Nanobody replacements against a Bradyrhizobium RidA family protein

A glycine set within a helix, where glycine is uncommon, stands out at this site on a RidA family protein from Bradyrhizobium. Around it lie charged and nonpolar side chains from helices and loops. All structures and binding outcomes here are computational estimates, and none has been measured.

Target sequence: MSTTHESRPRFSPARRVPLGPSGDLLFLSGSLCVDEDARDNIELQTRRIFERIARVLGKHGALLSDIVKTTAFLTDLTDYDGFNRARVEIFIDAKEPPASTAIGAGSLLGVGTRVEIEAVAFVPSR

Starting nanobody: EVQLLESGGGEVQPGGSLRLSCAASGFTFEDSVMSWYRQAPGKQREWVSTIGIGGGPKYAESVKGRFTISRDNAKNTLYLQMSSLRAEDTAVYYCAKAKTLLHVYRQDRDSWGQGTLVTVKP

In silico complex, binder last:
């Protein structure tokens, strides 16, 4: 029987680390938005990145409300207000919004990408 | 068109159990955050429970340990298993679909079902 193995990625979309009876930490890979209609539009890119993060969290039974930390890498810090408008809207009703770092990062992968975001979540036990 | 049809309500004695169902159609159920709400006579509608696309149930403090939310994506059905029912659980129970994945903290402009009445006899 012949088998063909596809090349495996060298990183995971998320890594789940048990902490004990109260829950687990979930470390997400950074996400970008490379959609052509969102090129150079940090606000739209931020919204779509968080939609992707929500889907990754969902595969682990988690929601955006479980995020405890975000780190955002911006290609141009003059875009900060656009990034923050999206983030504020997304977390406006949060009891405790995530801890945050936003930092300038010369360039990112993909044409017209303005932001990359990684997140850490705490997933409580049932 | 989004349709949400609740069933399984009825009368029950204190301490009893009921299982509510919500049949969903008109959207991709497996990609939606789903919730239960309830409204007692003369009171505002209040959140009961939410379940994410891959699980991850959340509960209001008043129902923790007594209610269990679940979903069956193959049947496009949301469930609420209610146990240890009390008089204060008497309400119309509503199934709700979140508008987007981004607004998990509240259910604005979501489609709602018609509701199913749960009555816990005094």
């Amino acid at each position: 029987m012949s088998t063909t193995h596809e090349s495996r990625p060298r990183f995971s979309p998320a890594r789940r680390v048990p902490l004990g009876p109260s829950g687990d930490l979930l470390f997400l890979s950074g996400s970008l938005c490379v959609d052509e209609d969102a090129r150079d539009n940090i606000e739209l890119q931020t919204r779509r990145i968080f939609e992707r993060i929500a889907r990754v969290l969902g595969k682990h039974g988690a929601l955006l409300s479980d995020i405890v930390k975000t780190t955002a890498f911006l290609t141009d810090l003059t875009d900060y207000d656009g990034f923050n408008r999206a983030r504020v809207e997304i977390f406006i009703d949060a009891k405790e919004p995530p801890a945050s770092t936003a930092i300038g990062a010369g360039s990112l992968l993909g044409v017209g990408t303005r932001v990359e975001i990684e997140a850490v979540a705490f997933v409580p036990s049932r | 068109e989004v349709q949400l049809l609740e069933s399984g309500g009825g009368e029950v004695q204190p301490g009893g159990s009921l299982r509510l169902s919500c049949a969903a159609s008109g959207f991709t159920f497996e990609d939606s955050v789903m919730s239960w709400y309830r409204q007692a006579p003369g009171k505002q509608r209040e959140w009961v429970s939410t379940i994410g696309i891959g699980g991850g149930p959340k509960y209001a403090e008043s129902v923790k340990g007594r209610f269990t939310i679940s979903r069956d994506n193959a049947k496009n059905t949301l469930y609420l298993q209610m146990s240890s029912l009390r008089a204060e659980d008497t309400a119309v129970y509503y199934c709700a679909k979140a508008k987007t994945l981004l607004h998990v903290y509240r259910q604005d402009r979501d489609s709602w079902g018609q509701g199913t009445l749960v009555t816990v006899k005094p």

Numbering is sequential along each chain and follows no antibody scheme. The starting binder meets the target through its CDR2 and CDR3 loops, and each step makes one replacement in the current lead, the best design so far.

What does Leu102→Lys do in CDR3? The predicted effect is strongly negative, and leucine stays. Leucine rests against the target's Phe50, Glu51 and Ile90, whereas the lysine variant cannot be placed reliably. Burying a charge beside phenylalanine and isoleucine probably costs more than the nearby glutamate can repay.

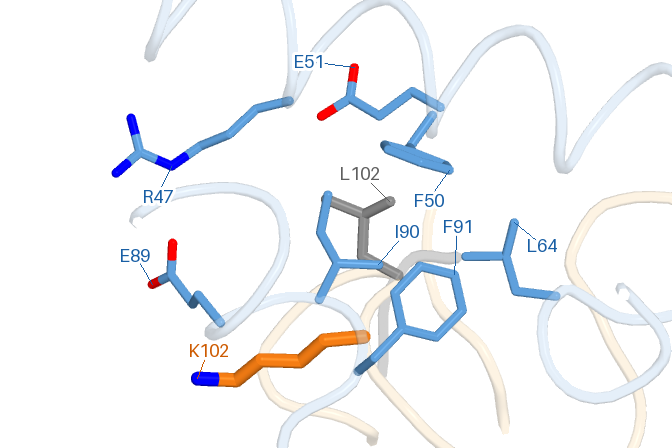
Leu102→Lys, with the old side chain in gray, the new one in orange, and target residues including Phe50, Glu51 and Ile90 in blue. In every panel, a dashed line is a polar contact in that particular model; a bond that most other predictions lack is treated as absent in the text.

How does Tyr105→Asp, also in CDR3, fare? It ranks lower and is dropped. Tyrosine lies against the target's Ser65, Phe91, Asp93 and Ala94, while the aspartate variant's position is uncertain. Losing the broad ring and bringing a negative charge toward target Asp93 could both contribute.

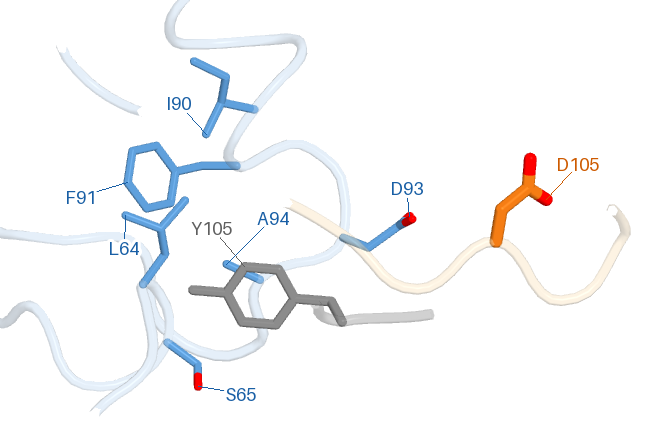
Tyr105→Asp laid onto the earlier design's pose, with target Ser65, Phe91, Asp93 and Ala94.

What about Ile53→Leu in CDR2? This is computed to be unfavorable, so the current lead is unchanged. Isoleucine contacts the target's Arg55 and Gly58, but leucine yields no dependable arrangement. The two are the same size, which suggests that the branching of the side chain matters against this helix.

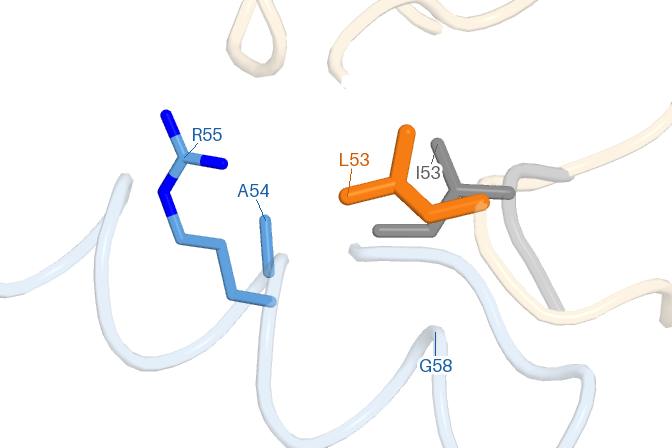
Ile53→Leu beside target Ala54, Arg55 and Gly58.

And Ile53→Trp at the same position? It is predicted to boost binding and becomes the current lead. Tryptophan keeps the contacts with target Arg55 and Gly58 and extends to Lys59. Glycine leaves an open patch on a helix, and a wide, flat ring plausibly covers it while meeting the long carbon stems of the flanking arginine and lysine.

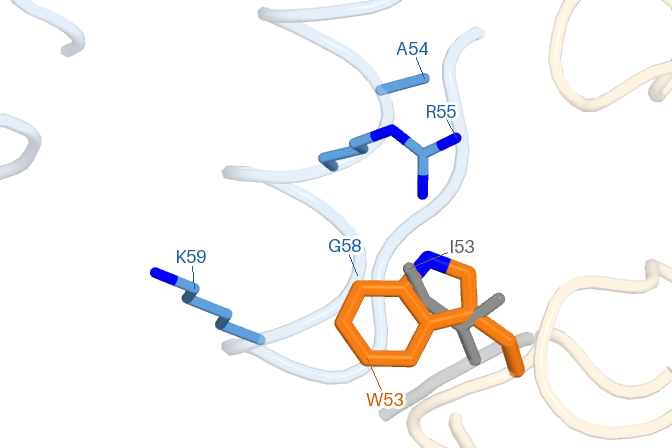
Ile53→Trp with target Ala54, Arg55, Gly58 and Lys59.

What follows from Gly52→Ser, next door in CDR2? The modelled interaction gets weaker, and the replacement is set aside. Glycine only grazes the target's Leu63, and the serine variant has no trustworthy placement. The loop may not accommodate a side chain as it sits in this design, though the contacts cannot confirm that.

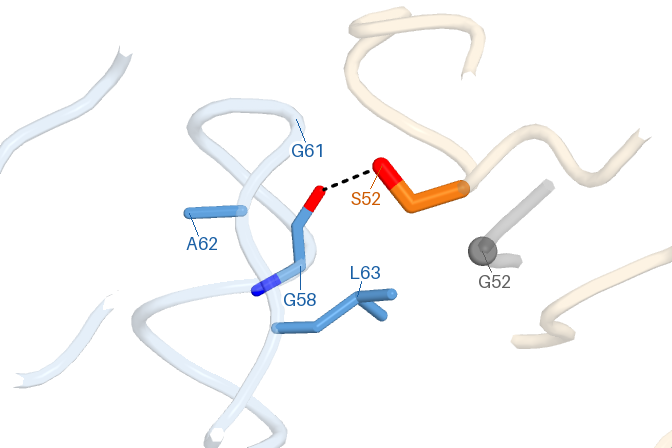
Gly52→Ser near target Gly58, Gly61, Ala62 and Leu63.

Does Asp110→Leu in CDR3 change anything? The predicted effect is positive, and it is carried forward. Neither residue has a steady contact with the target, but the interface shifts elsewhere. Binder Gly54 gains a backbone-to-backbone hydrogen bond with target Gly58, binder His103 settles against target Glu89, and binder Arg109 forms a salt bridge with that glutamate.

In exchange, the binder's Trp53, Val104 and Tyr105 lose contact with the target's Lys59, Leu63 and Ser65, respectively. The benefit appears indirect: removing the aspartate may reshape CDR3 or free its neighbor Arg109 to face the target.

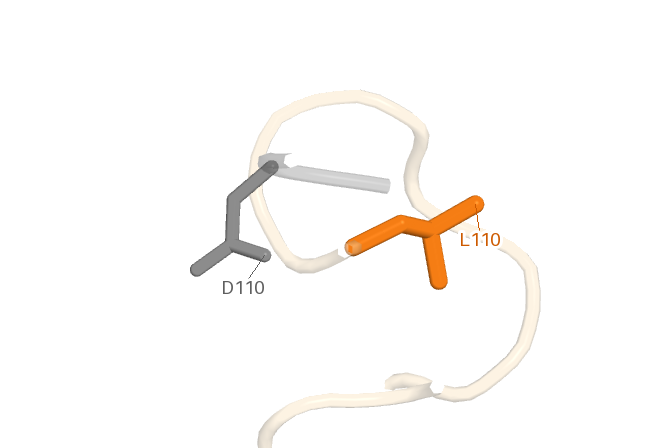
Asp110→Leu, with no target residue close enough to be drawn.

How is Gly55→Pro received in CDR2? It ranks far lower, so glycine remains. That glycine lightly brushes target Gly61, and with proline the binding arrangement becomes uncertain. Proline restricts the backbone and removes its amide hydrogen, which may rule out the turn this loop makes.

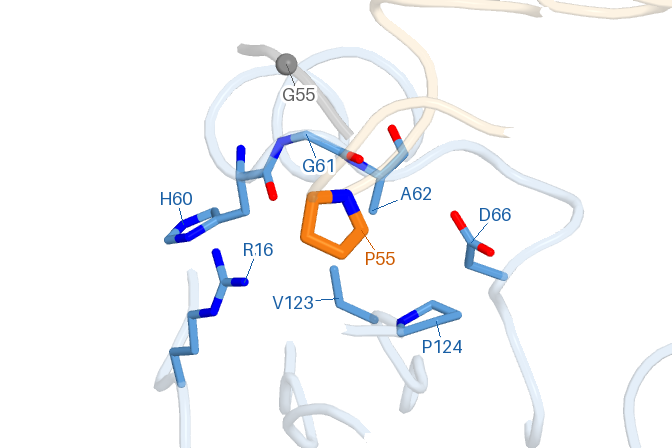
Gly55→Pro laid onto the earlier design's pose, with target residues including His60, Gly61 and Ala62.

What happens with Gly55→Thr? It is computed to be strongly unfavorable and is discarded. Where glycine skims target Gly61, threonine makes only glancing contact with target Gly58, His60 and Gly61. Its branched side chain probably strains the turn without adding any firm packing.

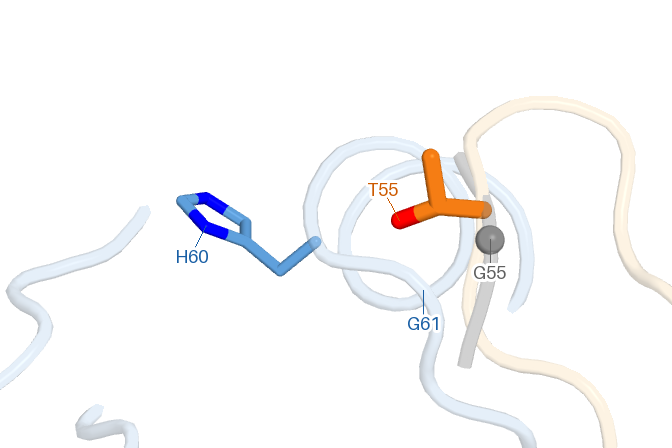
Gly55→Thr beside target His60 and Gly61.

Where does Gly55→Ala rank? Lower than the current lead, though less severely than proline or threonine, and glycine is kept. Alanine retains the faint contact with target Gly61 and just reaches target Arg126. Since even a methyl group carries a penalty, the position seems to depend on backbone angles that glycine adopts most easily.

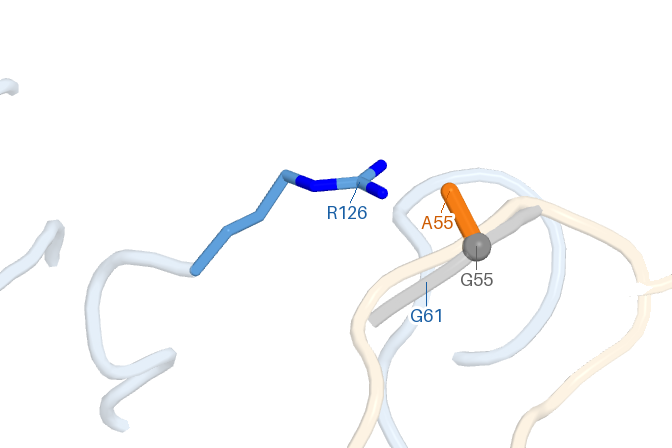
Gly55→Ala with target Gly61 and Arg126.

What is the effect of Tyr105→Phe in CDR3? The modelled interaction gets stronger, making this the current lead. By this stage the tyrosine leans on target Leu63, and phenylalanine does the same, so the contacts alone do not explain the gain. Shedding the hydroxyl while keeping the ring may suit a nonpolar neighbor, a reading that also fits the loss with aspartate.

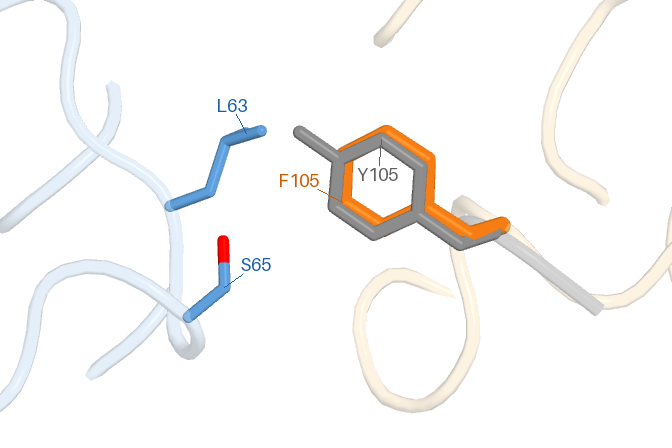
Tyr105→Phe beside target Leu63 and Ser65.

How does Gly52→Ser behave in the current lead, which now carries Leu110 and Phe105? This time it is predicted to boost binding, and it is kept. Glycine has no steady target contact here, while serine hydrogen-bonds to the backbone of target Gly58 and nestles against Gly61. Binder Trp53 also regains target Lys59.

The same replacement ranks lower without those CDR3 changes, so its value depends on the rest of the binder. They may seat CDR2 where a small hydroxyl can reach the target's backbone.

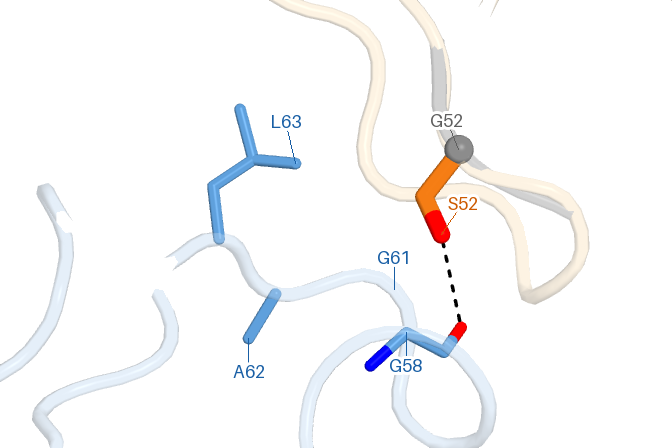
Gly52→Ser with target Gly58, Gly61, Ala62 and Leu63.

What does Ser52→Arg bring? The predicted effect is strongly negative, and serine stays. Serine's hydrogen bond to target Gly58 and its fit against Gly61 give way to a complex that cannot be modelled with confidence. Arginine is probably much too long for a spot so near the target's main chain.

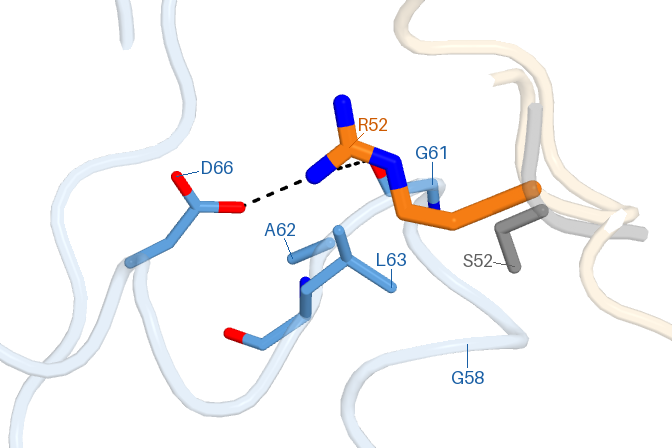
Ser52→Arg near target Gly58, Gly61, Leu63 and Asp66.

How does Leu101→Tyr in CDR3 compare? It is predicted to diminish binding and is not retained. Leucine sits against the target's Ala54 and Arg55, and tyrosine keeps both while adding Glu51. Reaching further need not mean fitting better, and the rigid ring may match this stretch of helix less well than a compact aliphatic group.

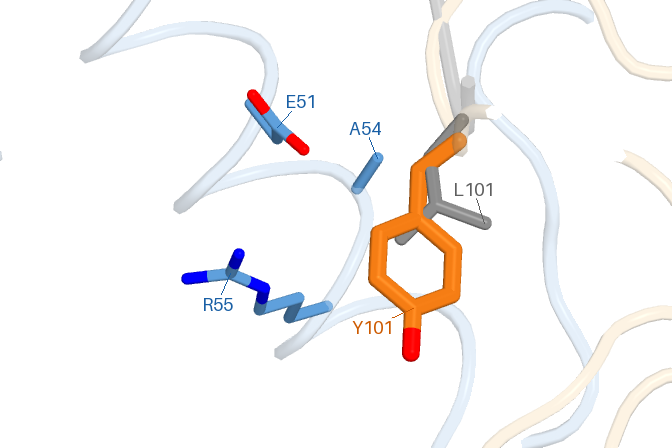
Leu101→Tyr beside target Glu51, Ala54 and Arg55.

And what of Leu101→Trp? The modelled interaction gets much weaker, leaving leucine in place. Tryptophan meets target Ala54 and Arg55 as leucine does, but binder Trp53 loses its own contact with Arg55. Both binder positions share that arginine, so a bulky ring at one may crowd the other.

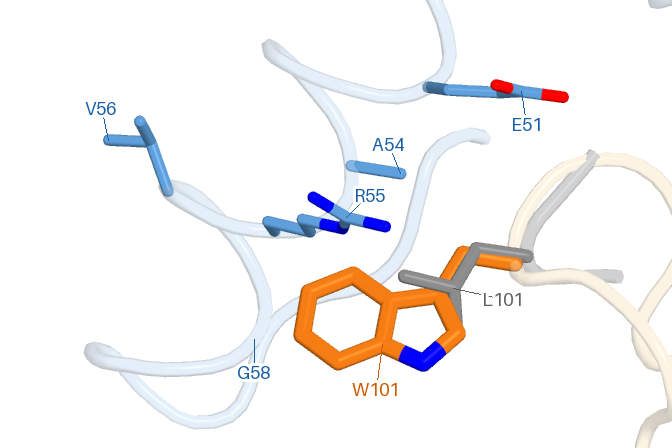
Leu101→Trp with target residues including Ala54, Arg55 and Gly58.

What comes of Gly56→Pro in CDR2? It ranks far lower and is dropped. The glycine, which forms a backbone hydrogen bond with target Gly61 in the starting design, now only grazes it. Proline presses against target Gly61 and Arg126, and binder Gly55 gains a backbone hydrogen bond to Gly61. These added contacts do not account for the result, and strain in the loop is one possible cause.

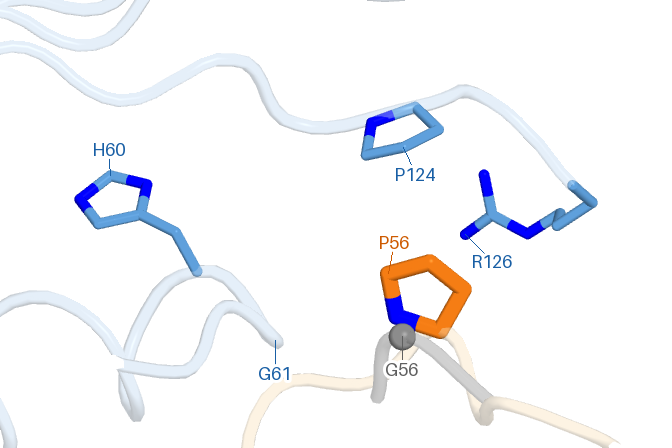
Gly56→Pro near target His60, Gly61, Pro124 and Arg126.

Does His103→Tyr in CDR3 make a difference? The predicted effect is about neutral, and the current lead keeps histidine. Both rings lie against the target's Glu89 and Ile90, but histidine hydrogen-bonds to Glu89, whereas tyrosine bonds to target Arg47. This looks like an even trade of polar partners with the packing preserved.

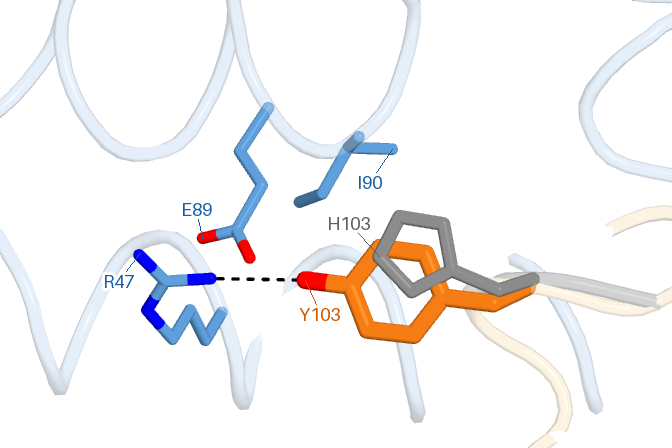
His103→Tyr with target Arg47, Glu89 and Ile90.

How does the design respond to Leu102→Gly in CDR3? The replacement is computed to be strongly unfavorable, so leucine is retained. Leucine now fits among the target's Arg47, Phe50, Glu51 and Ile90, while glycine scarcely reaches Glu51, Leu64 and Ile90. Together with the lysine result, this suggests a hollow that needs filling with a nonpolar side chain.

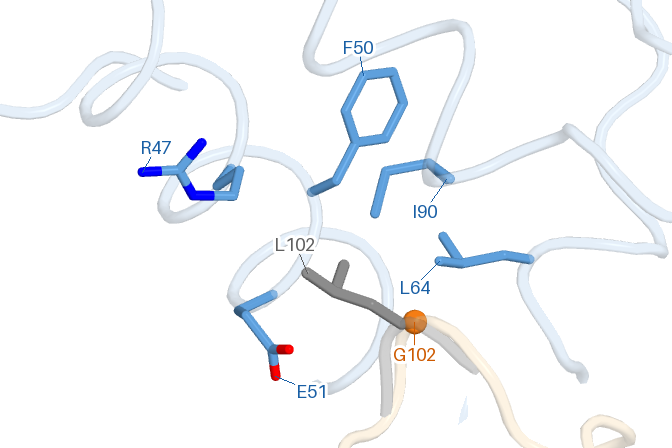
Leu102→Gly among target Arg47, Phe50, Glu51, Leu64 and Ile90.

What does Thr50→Gly do in CDR2? It is predicted to diminish binding, and threonine stays. Threonine makes light contact with target Leu63, and glycine has no lasting contact at all. So faint a touch may not be the whole explanation, as threonine could also steady the strand leading into the loop.

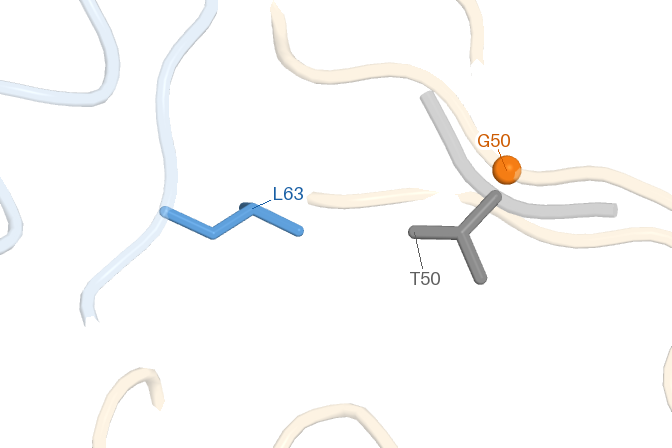
Thr50→Gly beside target Leu63.

Which design ranks highest overall? It is the one combining Gly52→Ser, Ile53→Trp, Tyr105→Phe and Asp110→Leu. It ranks far higher than the starting nanobody, and its interface is predicted with confidence.

Final nanobody: EVQLLESGGGEVQPGGSLRLSCAASGFTFEDSVMSWYRQAPGKQREWVSTISWGGGPKYAESVKGRFTISRDNAKNTLYLQMSSLRAEDTAVYYCAKAKTLLHVFRQDRLSWGQGTLVTVKP

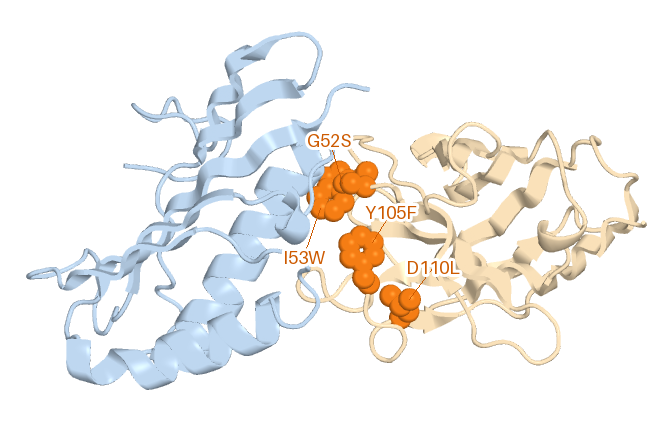
The whole final complex, with the target in pale blue, the binder in pale orange, and the side chains that differ from the start as orange spheres.

What does this target want from a binder? The predictions favor nonpolar side chains of well-matched size along the helix running through target Phe50 and Gly58. That means leucine at binder position 102 against target Phe50 and Ile90, leucine at 101 against Ala54 and Arg55, and tryptophan at 53 over Gly58. The backbone of that target glycine offers hydrogen bonds to binder Gly54 and Ser52, although serine is favored only once the CDR3 changes are in place.

Target Leu63 gathers the binder's Val33, Lys58, Val104 and Phe105, with a plain aromatic ring preferred at 105. The target's acidic residues meet positive partners: binder Lys58 pairs with Asp66, Arg106 with Glu89 and Asp93, and Arg109 with Glu89, though no step tests these salt bridges directly. Binder position 103 accepts histidine or tyrosine, and leucine outranks aspartate at 110 without steadily touching the target.

On the binder, the predictions argue against lysine or glycine at 102, aspartate at 105, large aromatic rings at 101, leucine at 53, arginine at 52 and glycine at 50. They also favor keeping the CDR2 turn supple, with glycine at 55 and no proline at 56.